Redesigning a helical minibinder against the archaeal ribosomal protein eL30

Our target was eL30, a protein of the large ribosomal subunit, here from Euryarchaeota; the chain we used may be one domain of it.

Target sequence: MDVNREIKRTVDTGKVILGTNKSINSLKTGNAKMIIYTQNCPKSIKEDILYYSKISSIPILEFGGTSLELGTVCGKPFLVSVMAVMSPGESNILSGGKVYGN

The binder was a small helical protein of 94 residues, and this was the first template.

Starting binder sequence: SSAYIKEIEKLIDEDKPLEALELLAKVHKEGKVSHLEAYKALLKVLRKYPKSKDEIVYKEAVKVGQKIYKKAIEASPEVSEQAEKLANEWLAEQ

Predicted structure:
Amino acid sequence: MDVNREIKRTVDTGKVILGTNKSINSLKTGNAKMIIYTQNCPKSIKEDILYYSKISSIPILEFGGTSLELGTVCGKPFLVSVMAVMSPGESNILSGGKVYGN
Amino acid sequence: SSAYIKEIEKLIDEDKPLEALELLAKVHKEGKVSHLEAYKALLKVLRKYPKSKDEIVYKEAVKVGQKIYKKAIEASPEVSEQAEKLANEWLAEQ
Repeated sequence: MDVNREIKRTVDTGKVILGTNKSINSLKTGNAKMIIYTQNCPKSIKEDILYYSKISSIPILEFGGTSLELGTVCGKPFLVSVMAVMSPGESNILSGGKVYGN
Repeated sequence: SSAYIKEIEKLIDEDKPLEALELLAKVHKEGKVSHLEAYKALLKVLRKYPKSKDEIVYKEAVKVGQKIYKKAIEASPEVSEQAEKLANEWLAEQ
């Protein structure tokens, strides 16, 4: 899977939430289908994502780059550390995630 | 606002967005405009030229915007907070 291409397809053809607080909220409420976070995401945020992913059985994917690179992949004029996939659209992004503890 | 910001806004109003972006990137890199003034002007381009209207202008604006945003985030907590507010306001309009 080309993760960058599938993220772009998700943004273009699906529905996403961009931003740490809103994305984690969608994870906490069980509304997100997947959470994607960057390597440079703060440790406390990664710990929250892992915890709520296990509870909600929502898959997560660590993006293999920085928040600047993820922002570029999303085509946005800002940095993205965490994003939520609400609908994959035409992408295959959901096949790239893992649910820890299942 | 600076005379450079007024000239950039004039270029945007005259439908010269690539010239506006070129001037904006140059004067921002040279430190002649503040990060927040530059980001506001950048977002004006993105509002007038969404991806559906002109993909070339949109992509160039995104690149310039990321450079300005990164500098704003690095500058101070106060500037970082205002840059994030501006980005969130733009995103909510989309």

The site on the target was compact. One part was helical, with Leu68, Gly71 and Thr72. The other was a loop running through Gly75, Lys76, Pro77, Phe78 and Leu79. So the binder faced a mixed surface: greasy side chains at Pro77, Phe78 and Leu79, a positive charge at Lys76, and loop backbone that could take part in hydrogen bonds.

Three binder helices met that surface. From helix 3 came Tyr39 and Leu46, both at the target's Pro77. Helix 4 supplied Tyr58, Val62, Gln66 and Tyr69, spread along the loop and the target's helix. Helix 5 brought Ala87, Trp90 and Leu91 to the target's Phe78.

The structures were computed too, and everything I say about binding is presumably a reasonable guess by a structure prediction model, not a laboratory measurement.

1. The first design carried V62T/Q66E, both in helix 4 of the binder. Val62 had rested against the target's Gly75 and Lys76. Gln66 had been busier: it touched the target's Leu68 and Pro77, and its side chain hydrogen-bonded to Thr72 and to the backbone of Lys76. The pair was predicted to bind far worse, so the template stayed as it was. The model gave no trustworthy placement for the new side chains. Replacing a neutral amide with a negatively charged acid at residue 66 may have upset those hydrogen bonds, but the two mutations came together and neither can be blamed alone.

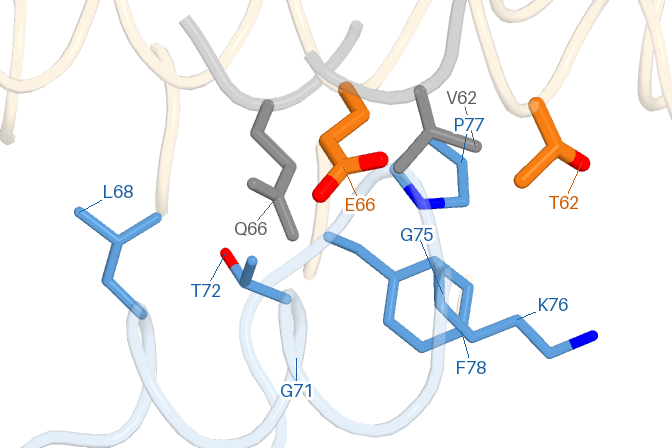
Close-up of V62T/Q66E, with the old side chains gray, the new ones orange and the target's residues, including Thr72, Lys76 and Pro77, blue. Throughout, dashed lines are the polar contacts of just the one model drawn; the text counts only contacts that most of the models share.

2. Next came L46K, in helix 3 of the binder. Leu46 had sat against the target's Pro77, one nonpolar side chain on another. With lysine there, the design was far less likely to bind, by the model, and the template was kept. Again no reliable arrangement of the interface emerged. The likely reason is polarity: a charged lysine is a poor substitute for leucine beside a proline.

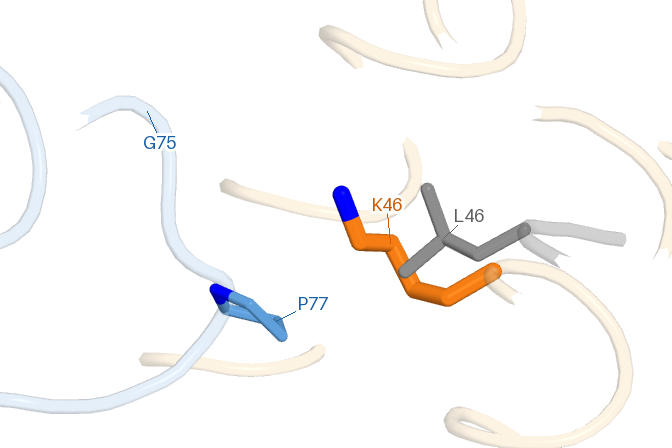
Close-up of L46K beside the target's Gly75 and Pro77.

3. The third design had a single mutation, G65S, in helix 4 of the binder. Gly65 had no side chain to offer and only grazed the target's Pro77. This small change was predicted to be severely damaging, and the template did not move. The new Ser65 did make fuller contact with the target's Pro77, while the binder's Trp90 lost its contact with the target's Lys76. An added contact, then, was no guarantee of a better prediction. Perhaps even serine was too large for this spot.

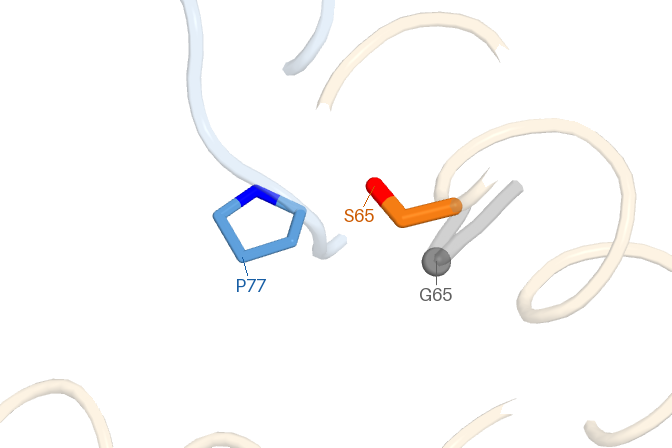
Close-up of G65S at the target's Pro77.

4. In helix 5 we turned to A87V. Ala87 had touched the target's Phe78 with its small methyl group. The mutation was predicted to be tolerated, with binding about the same, and the template was retained. Val87 kept the contact with the target's Phe78. Valine is a little larger but still nonpolar, which probably explains why so little changed.

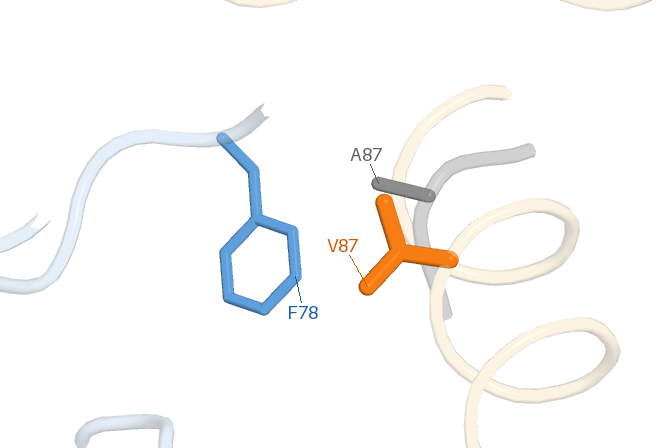
Close-up of A87V against the target's Phe78.

5. The same position was then given a very different side chain, A87K. The template still had Ala87 against the target's Phe78. This design was predicted to bind worse, and it was not carried forward. Lys87 still reached the target's Phe78, and the binder's Val62 picked up a contact with the target's Pro77, but the binder's Tyr69 lost its contact with the target's Leu79. A long, charged side chain is probably less at home than a small nonpolar one beside a phenylalanine.

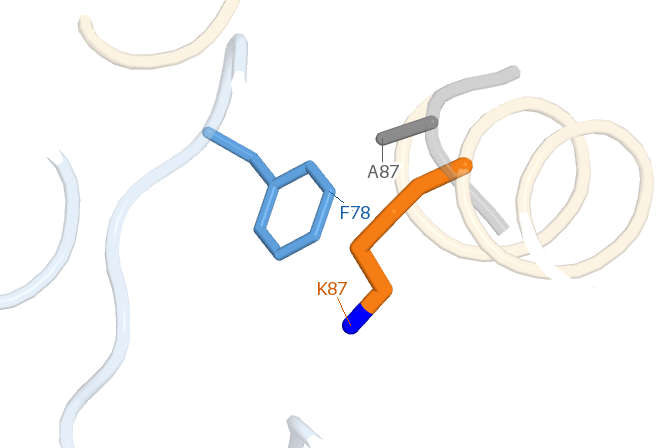
Close-up of A87K against the target's Phe78.

6. The next design combined Y69F/E84Q. Tyr69, in helix 4 of the binder, had lain against the target's Phe78 and Leu79. Glu84, in helix 5, had no lasting contact with the target. Together the mutations were predicted to improve binding, and this design became the new template. Phe69 held both of its predecessor's contacts. Gln84 now touched the target's Leu79 and hydrogen-bonded through its side chain to that residue's backbone. Elsewhere, the binder's Lys70 and Ile73 reached the target's Leu68, and Tyr58 exchanged its hydrogen bond to the backbone of Gly75 for one to Lys76. Some contacts were given up, including that of the binder's Leu46 with Pro77 and that of Gln66 with Leu68. A neutral amide in place of a charged acid may have helped at residue 84, though the pair was never separated.

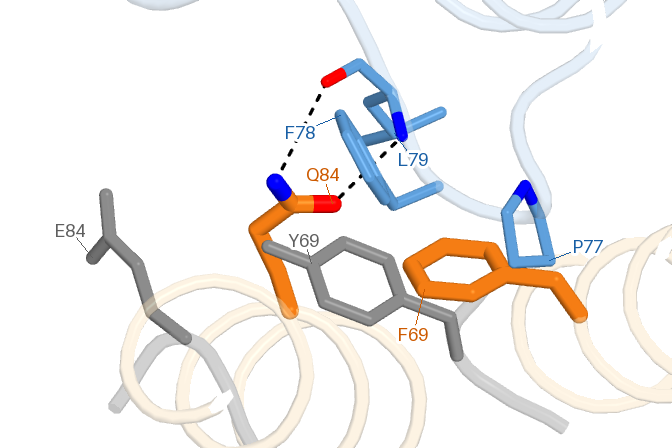
Close-up of Y69F/E84Q near the target's Pro77, Phe78 and Leu79.

7. On that template we placed L46P/L91M. Leu46, in helix 3 of the binder, now made only a marginal contact with the target's Pro77, while Leu91, in helix 5, rested on the target's Phe78. The double mutant was predicted to bind far worse, and the template stood. Met91 kept its contact with the target's Phe78, whereas Pro46 had no lasting contact at all. Proline generally suits a helix poorly, so it is the more natural suspect, but this design alone cannot settle the matter.

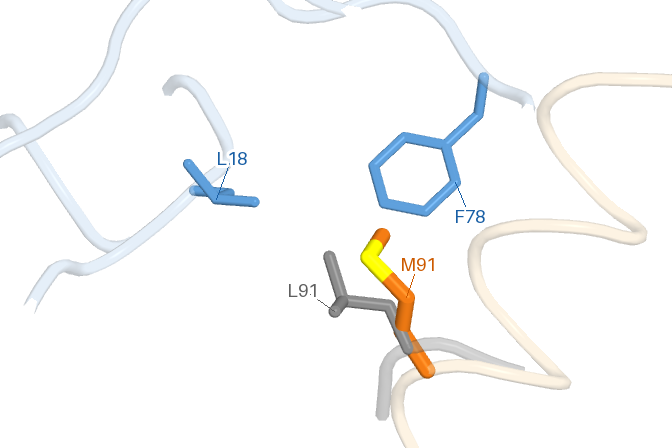
Close-up of L91M, with the target's Leu18 and Phe78 drawn.

8. K63I followed, in helix 4 of the binder. Lys63 had made no lasting contact with the target. The mutation was predicted to be tolerated, leaving binding about the same, and the template was unchanged. Ile63 made no lasting contact either, although the binder's Gln66 gained one with the target's Pro77. The position probably lies too far from the target for its charge to matter much.

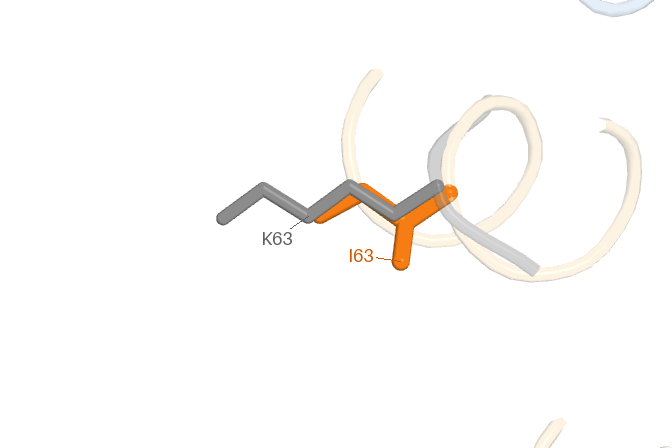
Close-up of K63I, where no target residue is close enough to be drawn.

9. The ninth design paired Y39M/L91A. Tyr39, in helix 3 of the binder, used its side chain to hydrogen-bond to the backbone of the target's Pro77. Leu91, in helix 5, covered part of the target's Phe78. Binding was predicted to be far weaker, and the template held. The model could not place the altered side chains with confidence. Methionine lacks tyrosine's hydroxyl and alanine is much smaller than leucine, so either loss might have contributed; the design does not tell us which mattered.

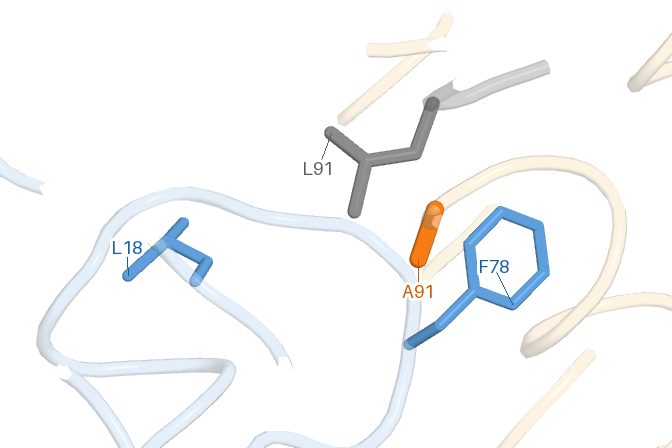
Close-up of L91A, with the target's Leu18 and Phe78 drawn.

10. Y58I came next, in helix 4 of the binder. In the current template, Tyr58 hydrogen-bonded to the target's Lys76. The mutation was predicted to impair binding, and the template was kept. Ile58 had no lasting contact with the target. The binder's Gln66 gained the target's Pro77, but Lys70 lost the target's Leu68. One possible reason is that a purely greasy side chain was a poor match for a position beside a charged lysine.

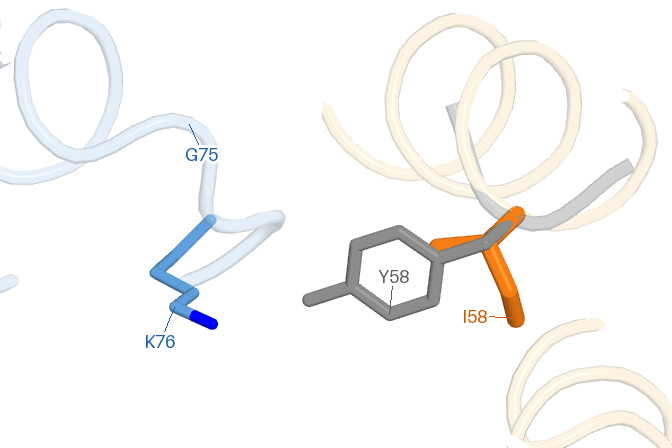
Close-up of Y58I near the target's Gly75 and Lys76.

11. We then returned to helix 5 of the binder with Q84Y. Gln84 had touched the target's Leu79 and hydrogen-bonded to its backbone. This single mutation made the design far less likely to bind, by the model, and the template remained. Tyr84 kept no steady contact with the target, and the binder's Lys70 and Ile73 both let go of the target's Leu68. The binder's Leu46 did regain Pro77, and Tyr58 went back to the backbone of Gly75, while the binder's Lys51 came near the target's Lys8, two like charges. Tyrosine is much bulkier than glutamine, and the site may have had no room for it.

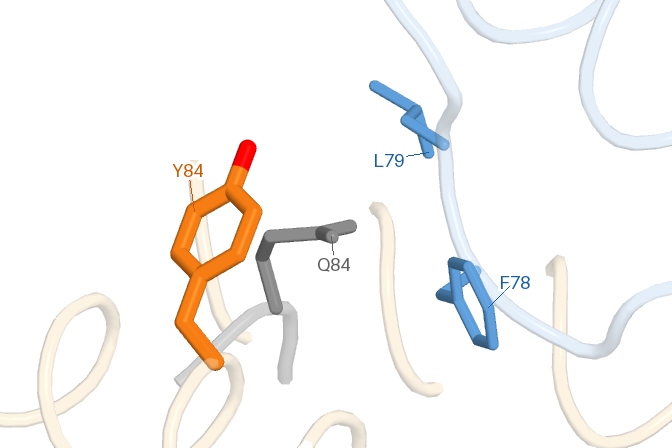
Close-up of Q84Y near the target's Phe78 and Leu79.

12. This design joined Y39F/Q84F. Tyr39 of the binder still hydrogen-bonded to the backbone of the target's Pro77, and Gln84 still held the target's Leu79 by contact and by a hydrogen bond to its backbone. The combination was predicted to be severely damaging, and the template was not replaced. No dependable interface was modelled. Neither phenylalanine can form the side-chain hydrogen bond it replaced, which is a plausible reason, though the two losses cannot be weighed separately.

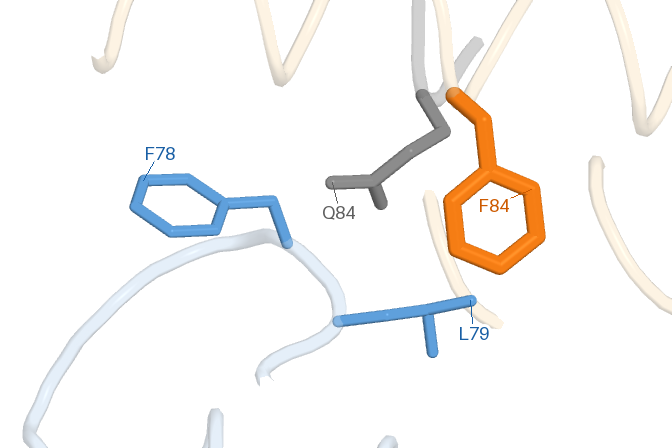
Close-up of Q84F, with the variant laid onto the earlier design's pose and the target's Phe78 and Leu79 drawn.

13. Residue 58 of the binder was visited again, this time with Y58E. As before, Tyr58 had hydrogen-bonded to the target's Lys76. The model predicted binding about the same as the template's, so the template was left alone. Glu58 made no lasting contact with the target, which means the lost hydrogen bond was apparently not essential. A polar side chain may simply be more acceptable here than isoleucine was.

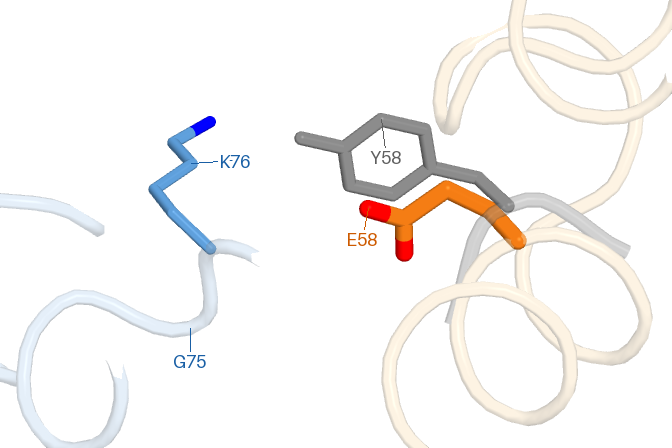
Close-up of Y58E near the target's Gly75 and Lys76.

14. Y39E/V62I changed two helices of the binder at once. Tyr39 hydrogen-bonded to the backbone of the target's Pro77, and Val62 lay against the target's Gly75, Lys76 and Pro77. The pair was predicted to bind far more weakly, and the template carried on. The new side chains had no settled positions in the model. Glutamate brings a negative charge and lacks tyrosine's aromatic ring and hydroxyl, while isoleucine is larger than valine. Either could be at fault.

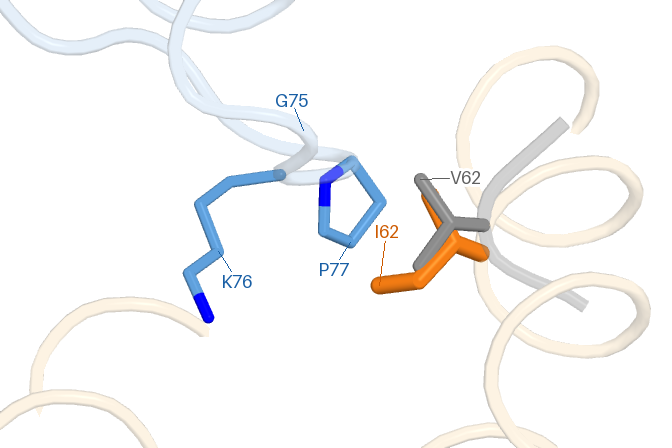
Close-up of V62I near the target's Gly75, Lys76 and Pro77.

15. I73S altered the far end of helix 4 in the binder. Ile73 had packed against the target's Leu68, a nonpolar pair. The mutation was predicted to be damaging, though not among the most severe, and the template was retained. Ser73 lost the target's Leu68 and had only a glancing contact with Leu79. The binder's Gln84 also lost its hydrogen bond to the backbone of Leu79. Serine is smaller and more polar than isoleucine, so it probably could not replace that greasy contact.

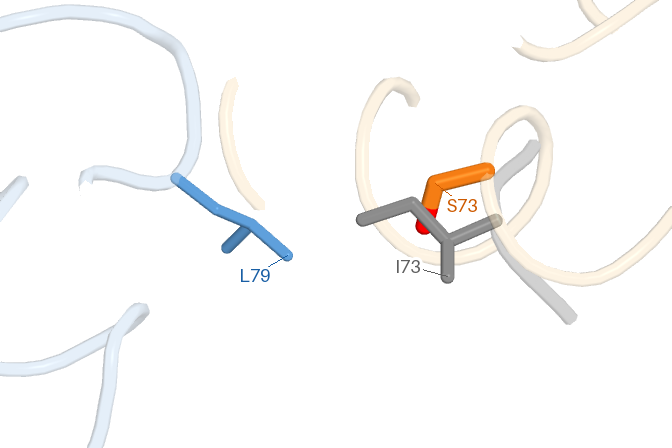
Close-up of I73S, with the old binder laid onto the new pose and the target's Leu79 drawn.

16. Two neighbors in helix 4 of the binder changed together in V62L/G65V. Val62 touched the target's Gly75, Lys76 and Pro77, and Gly65 lay lightly by Pro77. The design was predicted to bind far worse, and the template survived. The model offered no firm interface. Both mutations added bulk, and crowding is a fair guess, especially as serine at residue 65 had also fared badly. The share owed to leucine at residue 62 stays unknown.

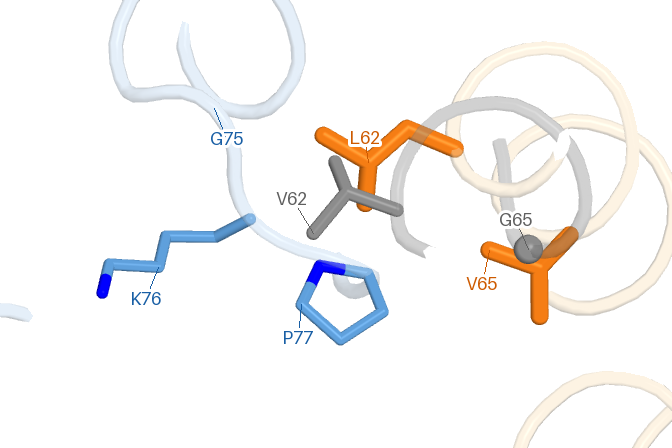
Close-up of V62L/G65V near the target's Gly75, Lys76 and Pro77.

17. K51M took us to a loop of the binder. Lys51 had formed a salt bridge with the target's Asp12, away from the main site. The mutation was predicted to be tolerated, with no real change in binding, and the template was kept. Met51 is uncharged and made no lasting contact with the target. The salt bridge probably contributed little to the predicted binding.

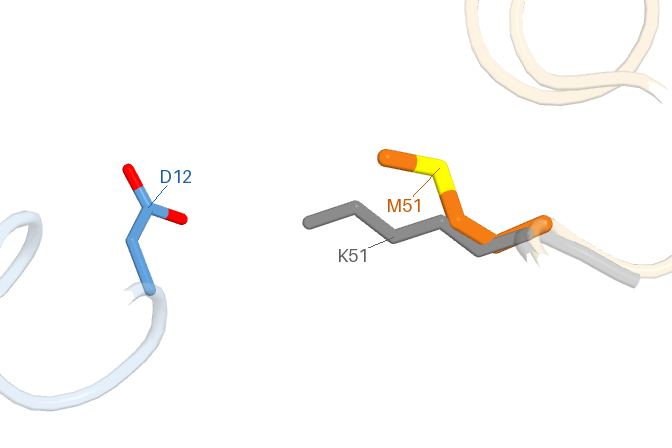
Close-up of K51M near the target's Asp12.

18. N88E followed, in helix 5 of the binder. Asn88 had no lasting contact with the target. This design was predicted to bind better, and it became the new template. Yet Glu88 made no lasting contact either, and the binder's Gln66 even lost its contact with the target's Thr72. The contacts do not explain the gain, and I would leave it unexplained.

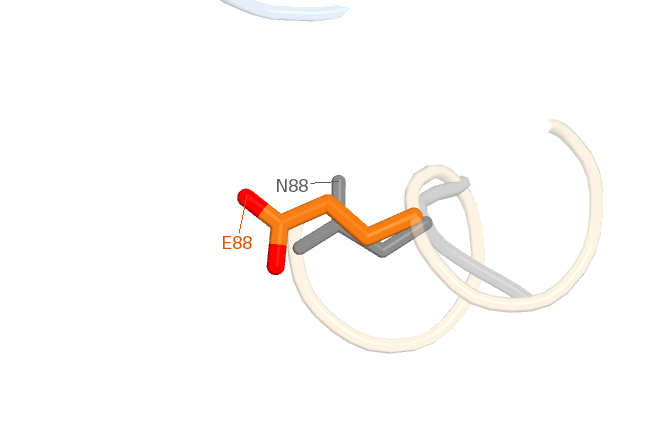
Close-up of N88E, where no target residue is close enough to be drawn.

19. V62A went back to helix 4 of the binder. In the latest template, Val62 touched the target's Lys76 and Pro77. The mutation was predicted to be advantageous, and the design was adopted as the template. Ala62 kept both contacts despite its smaller size. The binder's Leu46 regained the target's Pro77, and Gln66 regained Thr72. Less welcome in principle, the binder's Lys51 now lay near the target's Lys76, with like charges. A smaller side chain may have let the surfaces fit together better.

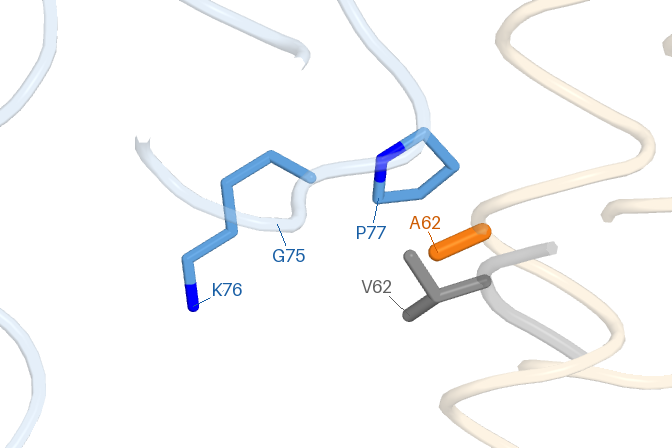
Close-up of V62A near the target's Gly75, Lys76 and Pro77.

That last design was the overall best. It differed from the starting binder by V62A, Y69F, E84Q and N88E, and it was predicted to bind far better than the start, with a confidently modelled interface.

Final binder sequence: SSAYIKEIEKLIDEDKPLEALELLAKVHKEGKVSHLEAYKALLKVLRKYPKSKDEIVYKEAAKVGQKIFKKAIEASPEVSEQAQKLAEEWLAEQ

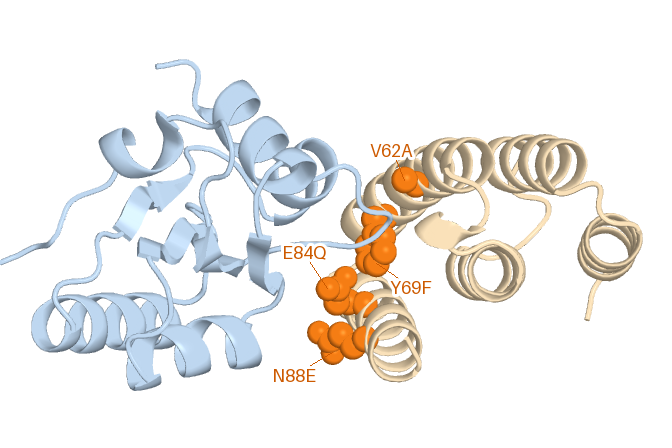
The whole final complex, with the target pale blue, the binder pale orange and the side chains that differ from the start shown as orange spheres.

So what does this target want from a binder? The predictions favor a nonpolar patch around the target's Pro77, Phe78 and Leu79. In the final design Leu46, Phe69, Ala87, Trp90 and Leu91 of the binder supplied it. Residue 46 should stay greasy, since lysine alone was predicted to be severely damaging. Residue 87 accepted small nonpolar side chains but not lysine. An aromatic side chain suited residue 69, although the gain from phenylalanine arrived together with Q84. Trp90 was never tested, and Leu91 was changed only in company, so their importance is inferred from contacts.

Around that patch, the predictions favor a few well-placed polar groups. Gln84 of the binder reached the backbone of the target's Leu79, and bulky tyrosine there was predicted to do great harm. Tyr39 reached the backbone of Pro77; every design that replaced it fared far worse, but always with a second mutation. Gln66 met Thr72 and the backbone of Lys76, and it too is best kept, with the same reservation.

Helix 4 of the binder also needs slimness where it passes the loop. Glycine at residue 65 and alanine at residue 62 are the favored choices; larger nonpolar side chains at residue 62 were tried only in pairs. Farther along, a greasy residue 73 suits the target's Leu68.

Other places were more forgiving. Residues 51 and 63 accepted the loss of a charge, and residue 58 took glutamate but not isoleucine. Glutamate at residue 88 is worth keeping on the strength of the prediction, even without a reason. What the predictions advise against is charge against the greasy patch, bulk where the helix runs close to the loop, and the assumption that one more contact always means better binding.